Side-chain replacements in a minibinder against human ETHE1

Our target is human ETHE1, a mitochondrial persulfide dioxygenase. Its sequence is: VARRQLSQRGGSGAPILLRQMFEPVSCTFTYLLGDRESREAVLIDPVLETAPRDAQLIKELGLRLLYAVNTHCHADHITGSGLLRSLLPGCQSVISRLSGAQADLHIEDGDSIRFGRFALETRASPGHTPGCVTFVLNDHSMAFTGDALLIRGCGRTDFQQGCAKTLYHSVHEKIFTLPGDCLIYPAHDYHGFTVSTVEEERTLNPRLTLSCEEFVKIMGNLNLPKPQQIDFAVPANMRCGVQTPTA

We start from this minibinder of 66 residues: GGKDTKEEIEFFLKIVKYLADRTIEWMEEGMGSEEMIDSILALLEEIKKLVPQVQEYIDEIRRARQ

Predicted starting complex, target first:
């Protein structure tokens, strides 16, 4: 019955498995996506410090982790991707080719990451870094926006070869063109929010609702302190965190 | 050349130390199975084949495990 299905699907009973997990020091969201039928899974933006939590949850749920995926080369934490290859054998690390980072697989704009009945479409969304991507579930119901778009914010553009103009165009062309009810799942949140929608951010985001010229001016004047971990995190993440060196 | 290689090894050892410190913390907090610790040690043994200085951190984890 349609009404009963909707009430049962309000966060449970949905065909796709989704777990949004938070690492409180870096304020990073890690996303576990799984196909309940095939038990195949993908993990987006894992953090080294919470990799044991992630691995334990994946085992408890009886999932087979195919890919540990990064939306970009992170500046605020060391990725869990490399360690997860060892904790969950068979798992492959994934990151954009434009990041320049090591991984088992490199992806480009338009590539699909498949698990069971589902696929994540890769949309290049540069601006925070040149290698930033947004993953969009194939039914366009969910977008995992990394640090391109945050809830009522966006990633900074003053490090890692960032560019505010590029970020503005990426968000408007690759994210705001999705259906208004598409859920936005960011890589970070600092205010206790967990999810937004394309319609909400397209109308209410205080930065990205401005003109491009106004956006570029605001981003150039944020005067944010240098990320404290960047000199350790970025070089480590160029090697996929901790893993066996590749020849 | 040689300076760049030494700096690369020193940075890599910082990463390994970071993992070792986290592993010891996970053991102290009761987070992480014996299987997980075995997997981490196996990873470090593979890395040691290329970077012998990793032995120091393997020893630290093993001492903490006892």
């Amino acid at each position: 019955v349609a009404r009963r299905q909707l009430s049962q699907r309000g966060g449970s009973g949905a065909p796709i498995l989704l777990r949004q997990m938070f690492e409180p020091v870096s304020c990073t969201f890690t996303y576990l996506l799984g196909d309940r039928e095939s038990r195949e899974a993908v993990l987006i933006d894992p953090v080294l410090e919470t990799a044991p939590r992630d691995a334990q949850l994946i085992k408890e749920l009886g999932l087979r982790l195919l890919y540990a995926v990064n939306t970009h080369c992170h500046a605020d934490h060391i990725t869990g991707s490399g360690l997860l290859r060892s904790l969950l054998p068979g798992c492959q690390s994934v990151i954009s080719r434009l990041s320049g980072a090591q991984a088992d697989l490199h992806i480009e704009d338009g590539d699909s990451i498949r698990f069971g009945r589902f696929a994540l479409e890769t949309r290049a969304s540069p601006g925070h870094t040149p290698g930033c991507v947004t993953f969009v579930l194939n039914d366009h119901s969910m977008a995992f926006t990394g640090d391109a778009l945050l809830i009522r914010g966006c990633g900074r553009t003053d490090f890692q070869q960032g560019c505010a103009k590029t970020l503005y165009h990426s968000v408007h062309e690759k994210i705001f063109t999705l259906p208004g009810d598409c859920l936005i799942y960011p890589a970070h949140d600092y205010h206790g929010f967990t999810v937004s929608t394309v319609e909400e951010e397209r109308t209410l985001n205080p930065r990205l609702t401005l003109s491009c010229e106004e956006f570029v001016k605001i981003m150039g004047n944020l005067n944010l302190p240098k990320p404290q971990q960047i000199d350790f995190a970025v070089p480590a993440n160029m090697r996929c965190g901790v893993q066996t060196p590749t020849a | 050349g040689g300076k760049d290689t030494k700096e690369e090894i020193e940075f890599f050892l910082k990463i390994v130390k970071y993992l070792a410190d986290r592993t010891i913390e996970w053991m102290e907090e009761g987070m992480g199975s014996e299987e997980m610790i075995d997997s981490i040690l196996a990873l470090l043994e593979e890395i040691k084949k290329l970077v012998p200085q990793v032995q120091e951190y393997i020893d630290e984890i093993r001492r903490a495990r006892q």

The site includes target Leu48, Glu49 and Ile78 in loops, and Pro52, Leu83 and Leu87 on helices. It continues across a helix bearing Phe232, Ala236 and Arg239 to a loop containing Val242 and Pro245. Two binder helices lie against this largely nonpolar surface.

All the structures and binding effects here are computed, with none measured. Each mutant is made from the running best and compared with it.

We begin with F11N, in the binder's first helix, and predicted binding is reduced. Phe11 rests against target Phe232, Pro235 and Ala236, whereas asparagine finds no steady partner. A small polar amide probably cannot cover this patch as a ring does. Binder Ile15 also loses target Phe232.

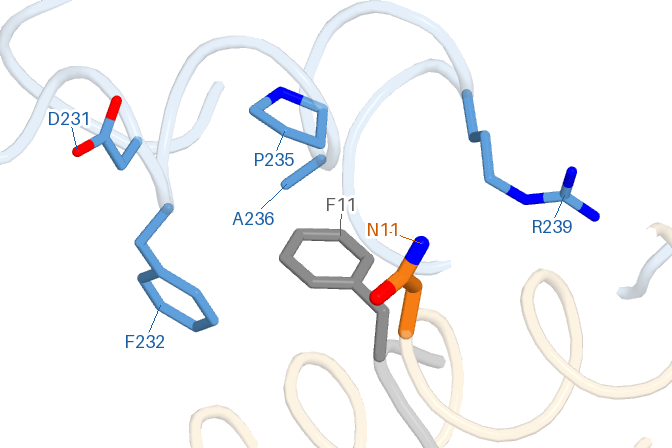
F11N beside target Phe232, Pro235 and Ala236, with the old side chain gray, the new one orange and target residues blue. Dashes in these pictures mark polar contacts in a single prediction; the text follows the consensus of the predictions, so the two can differ.

S39A, in the second helix, is expected to reduce affinity. Serine and alanine both merely graze target Ser86 and Leu87, so the local contacts explain little. Elsewhere, the salt bridge from binder Glu35 to target Lys59 disappears, which may contribute.

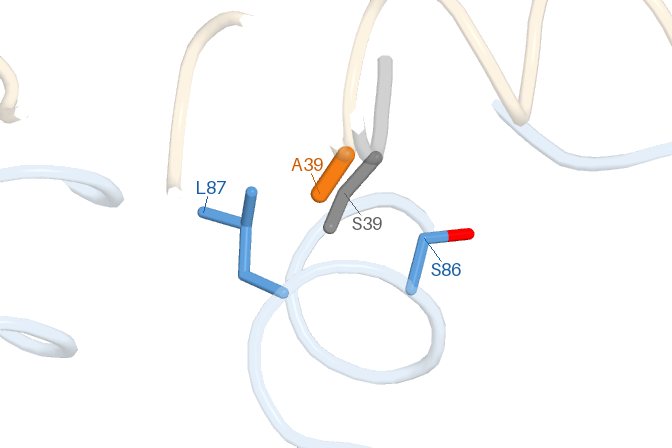
S39A near target Ser86 and Leu87.

With F12E, in the first helix, predicted binding is improved. Phenylalanine lies against target Pro245, while glutamate forms a salt bridge with target Arg239. Pairing with that positive charge seems to be worth more than the lost packing. This mutant becomes the running best.

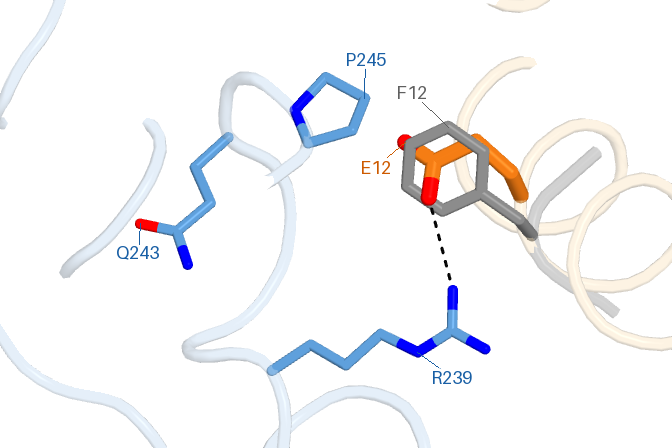
F12E with target Arg239, Gln243 and Pro245.

Further along that helix, W26F is expected to reduce affinity sharply. Trp26 hydrogen-bonds to the backbone of target Glu49 and nestles against Glu49, Pro52 and Leu83. Phenylalanine, which has no side-chain donor, meets only Pro52 and Arg53. The lost contacts may matter, but so may the way this rigid ring sits.

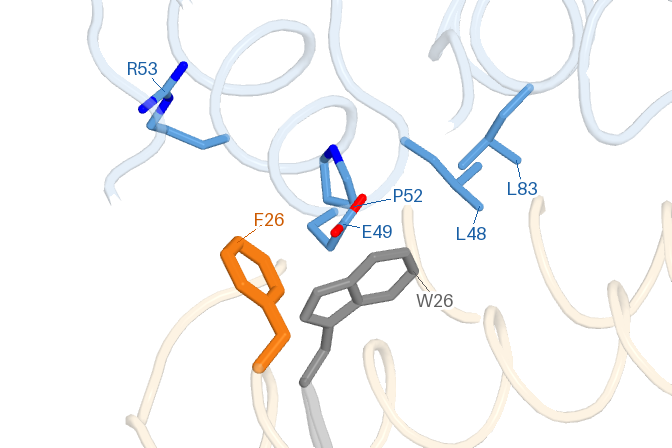
W26F among target Glu49, Pro52, Arg53 and Leu83.

E8W, early in the first helix, leaves predicted binding about the same. Glu8 only brushes target Arg239, and tryptophan reaches Pro245. Meanwhile binder Glu12 gains packing against Arg239 and binder Phe11 loses it, so the changes may balance. We keep Glu8.

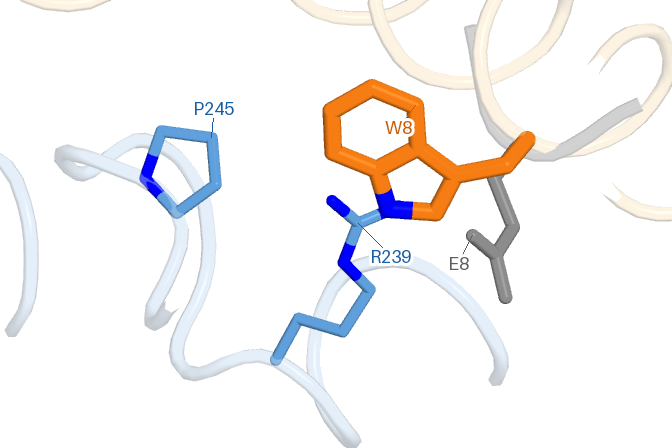
E8W with target Arg239 and Pro245.

Next is Y18A, in the middle of the first helix, and predicted binding is greatly reduced. Tyr18 touches target Leu48, Glu49, Ile78 and Phe232, and hydrogen-bonds to Glu49. With alanine, the binder cannot be placed reliably. This suggests that tyrosine is an anchor joining several parts of the site.

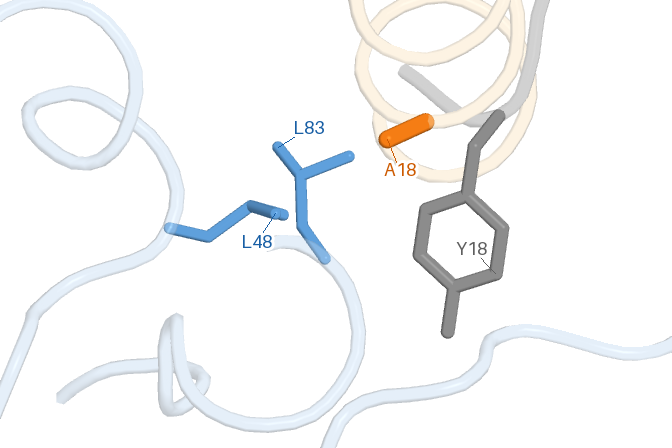
Y18A, with the old binder laid onto the new pose, near target Leu48 and Leu83.

Predicted binding is essentially unchanged by M36V, in the second helix. Methionine spans target Pro52 and Leu87, and the shorter valine retains only Pro52. The reach to Leu87 appears dispensable, though Met36 stays.

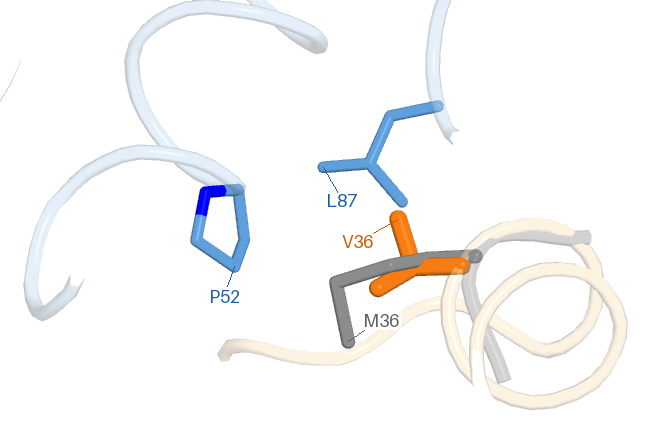
M36V beside target Pro52 and Leu87.

We return to S39A, now with Glu12 present, and the predicted loss of affinity is large. Ser39 touches target Leu87 in the running best, while the mutant has no dependable modelled position on the target. That modest contact does not explain so large an effect.

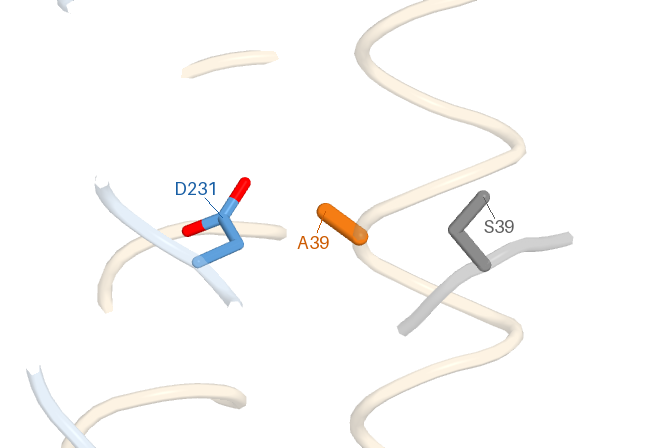
S39A, with the old binder laid onto the new pose and target Asp231 shown.

R22K, in the first helix, makes little difference to predicted binding. Both long, positive side chains lie against target Glu49, so lysine seems an adequate substitute despite some packing lost elsewhere. We retain arginine.

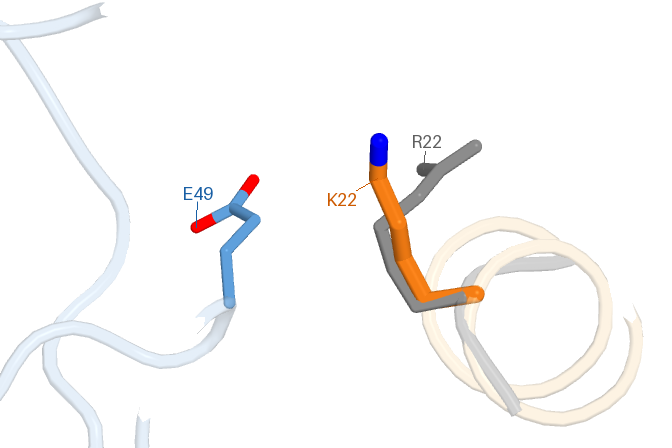
R22K next to target Glu49.

L19I, also in the first helix, is expected to reduce affinity. Leucine contacts target Leu83 and Val242, and isoleucine keeps Val242 but trades Leu83 for Leu48. Binder Phe11 also loses target Arg239. Since these isomers are similarly nonpolar, shape is the likely cause, with isoleucine branching closer to the backbone.

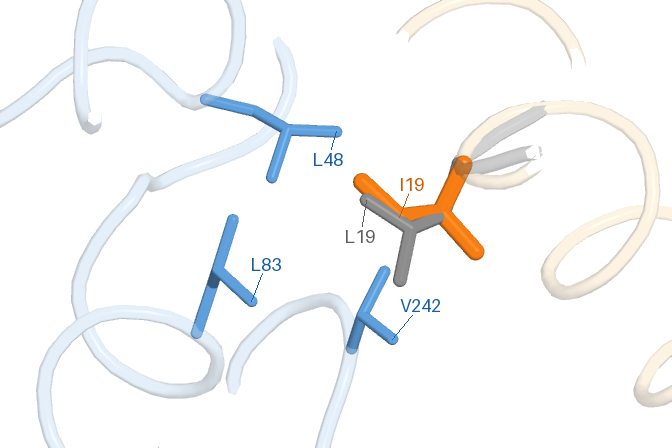
L19I among target Leu48, Leu83 and Val242.

One helical turn earlier comes the reverse replacement, I15L, which is expected to enhance affinity. Both residues touch target Phe232, Ala236 and Val242, so the contacts offer no explanation. Leucine may fit more comfortably, or its greater preference for helices may help. Leu15 joins Glu12 in the running best.

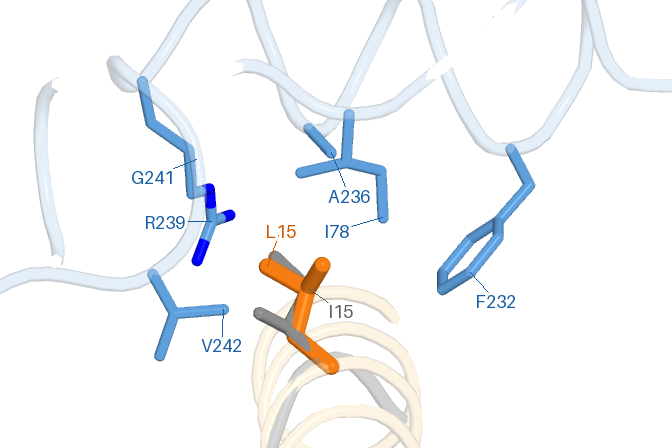
I15L surrounded by target Phe232, Ala236 and Val242.

With W26K, predicted binding is greatly reduced. Tryptophan has its backbone hydrogen bond to target Glu49 and its seat on Pro52 and Leu83, but the lysine mutant yields no trustworthy arrangement of the complex. A flexible, charged side chain probably suits this mostly nonpolar spot poorly.

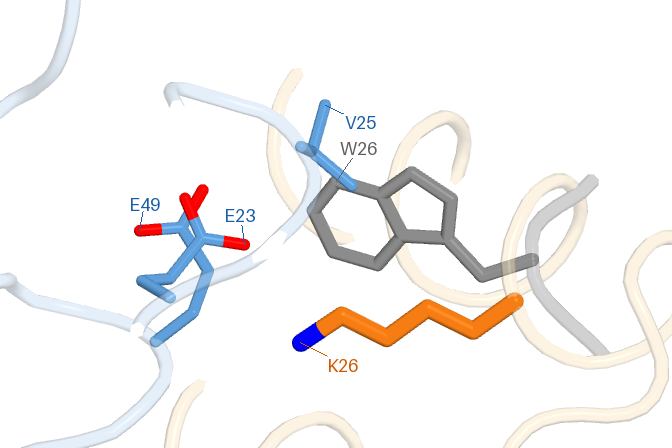
W26K, with the old binder laid onto the new pose, near target Glu23, Val25 and Glu49.

At the same position, W26L leaves predicted binding roughly unchanged. Leucine keeps only target Pro52 and makes no hydrogen bond, so that bond is apparently not essential. Perhaps leucine adapts to the surface better than phenylalanine, although the contacts do not settle why they differ. Trp26 remains.

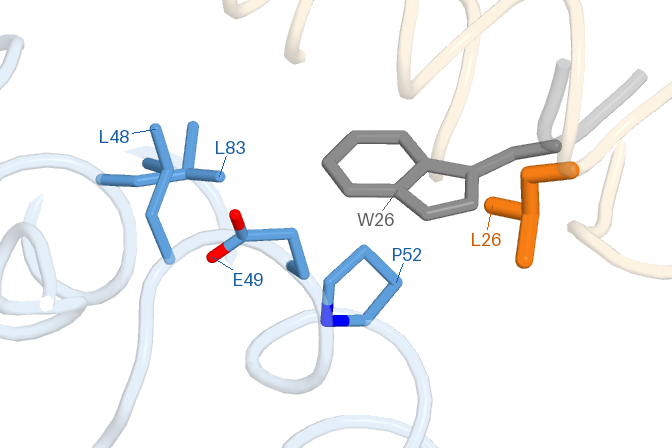
W26L with target Leu48, Glu49, Pro52 and Leu83.

Now consider G32L, in the loop between the two helices. Predicted binding is improved. Glycine has no lasting contact, whereas leucine reaches target Pro52, and binder Met36 gains target Ala55 and Gln56. The added side chain plausibly extends the nonpolar cover over this target helix. We carry Leu32 forward.

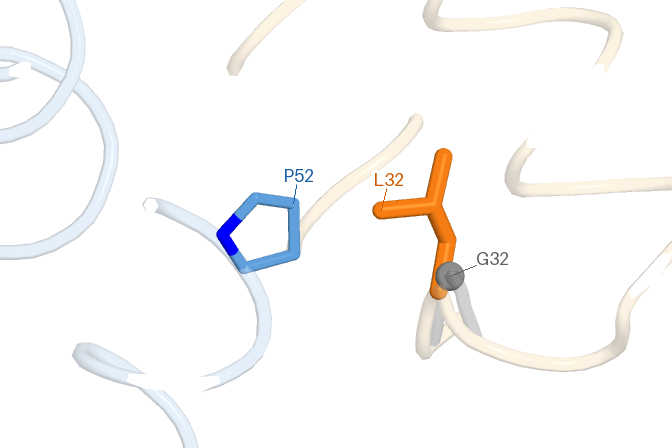
G32L beside target Pro52.

On this new running best, S39A has no appreciable effect on predicted binding. Both residues touch target Leu87, and we keep serine. The cost of this replacement appears to depend on the rest of the binder, though the contacts do not show how.

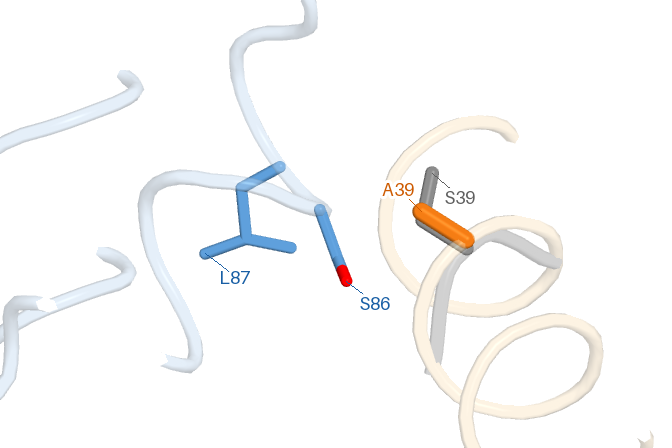
S39A with target Ser86 and Leu87.

K14V, in the first helix, is expected to leave affinity much as it is. Either side chain leans on target Phe232, suggesting that the carbon portion of lysine does the work here and its charge matters little. Lys14 stays.

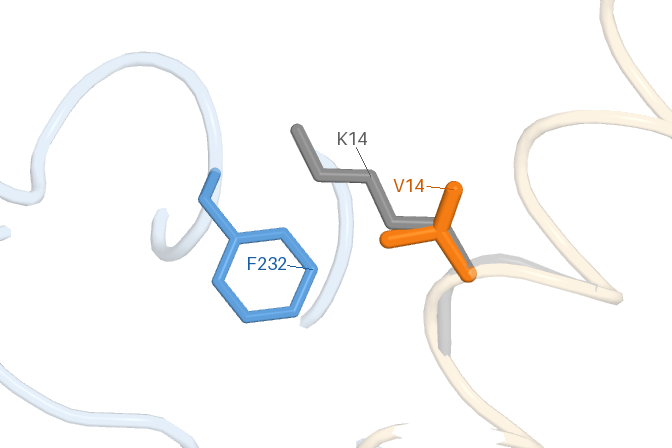
K14V next to target Phe232.

With Y18N, predicted binding is reduced. Asparagine retains target Phe232 but loses Leu48, Ile78 and Glu49, including the hydrogen bond. Binder Arg22 gains a salt bridge to Glu49, apparently without making up the loss. As with alanine, the side chain seems too small to span what tyrosine does.

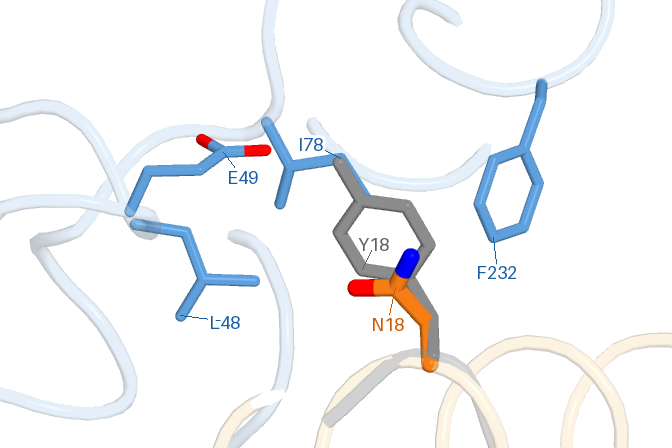
Y18N among target Leu48, Glu49, Ile78 and Phe232.

The best design in the series combines F12E, I15L and G32L. Its predicted binding is greatly improved over the start, and its interface is modelled with confidence. Its sequence is: GGKDTKEEIEFELKLVKYLADRTIEWMEEGMLSEEMIDSILALLEEIKKLVPQVQEYIDEIRRARQ

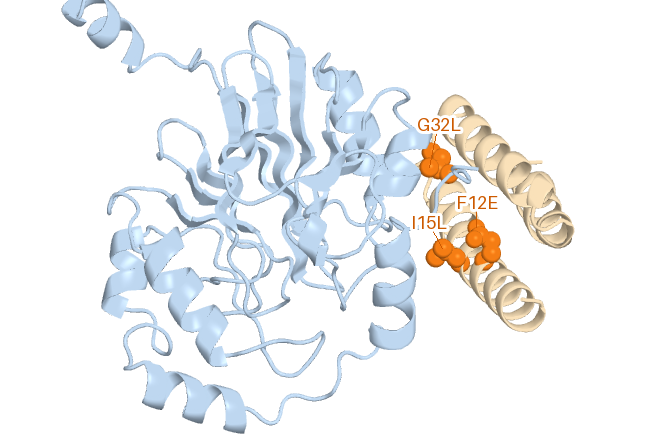
The whole final complex, with the target pale blue, the binder pale orange and side chains that differ from the start as orange spheres.

So what does this target want from a binder? Along the binder's first helix, the predictions favor aromatic rings at Phe11, over target Phe232, Pro235 and Ala236, and at Tyr18, reaching from target Glu49 to Phe232. They prefer leucine to isoleucine at binder positions 15 and 19, and glutamate at 12 to pair with target Arg239. Around target Pro52, they favor nonpolar cover from tryptophan or leucine at binder position 26 and leucine at 32.

Binder positions 8, 14, 22 and 36 tolerate the replacements tried. The predictions argue against small side chains at 11 and 18, and against lysine or phenylalanine at 26. At 39 they make serine the safer choice, since alanine is at best neutral.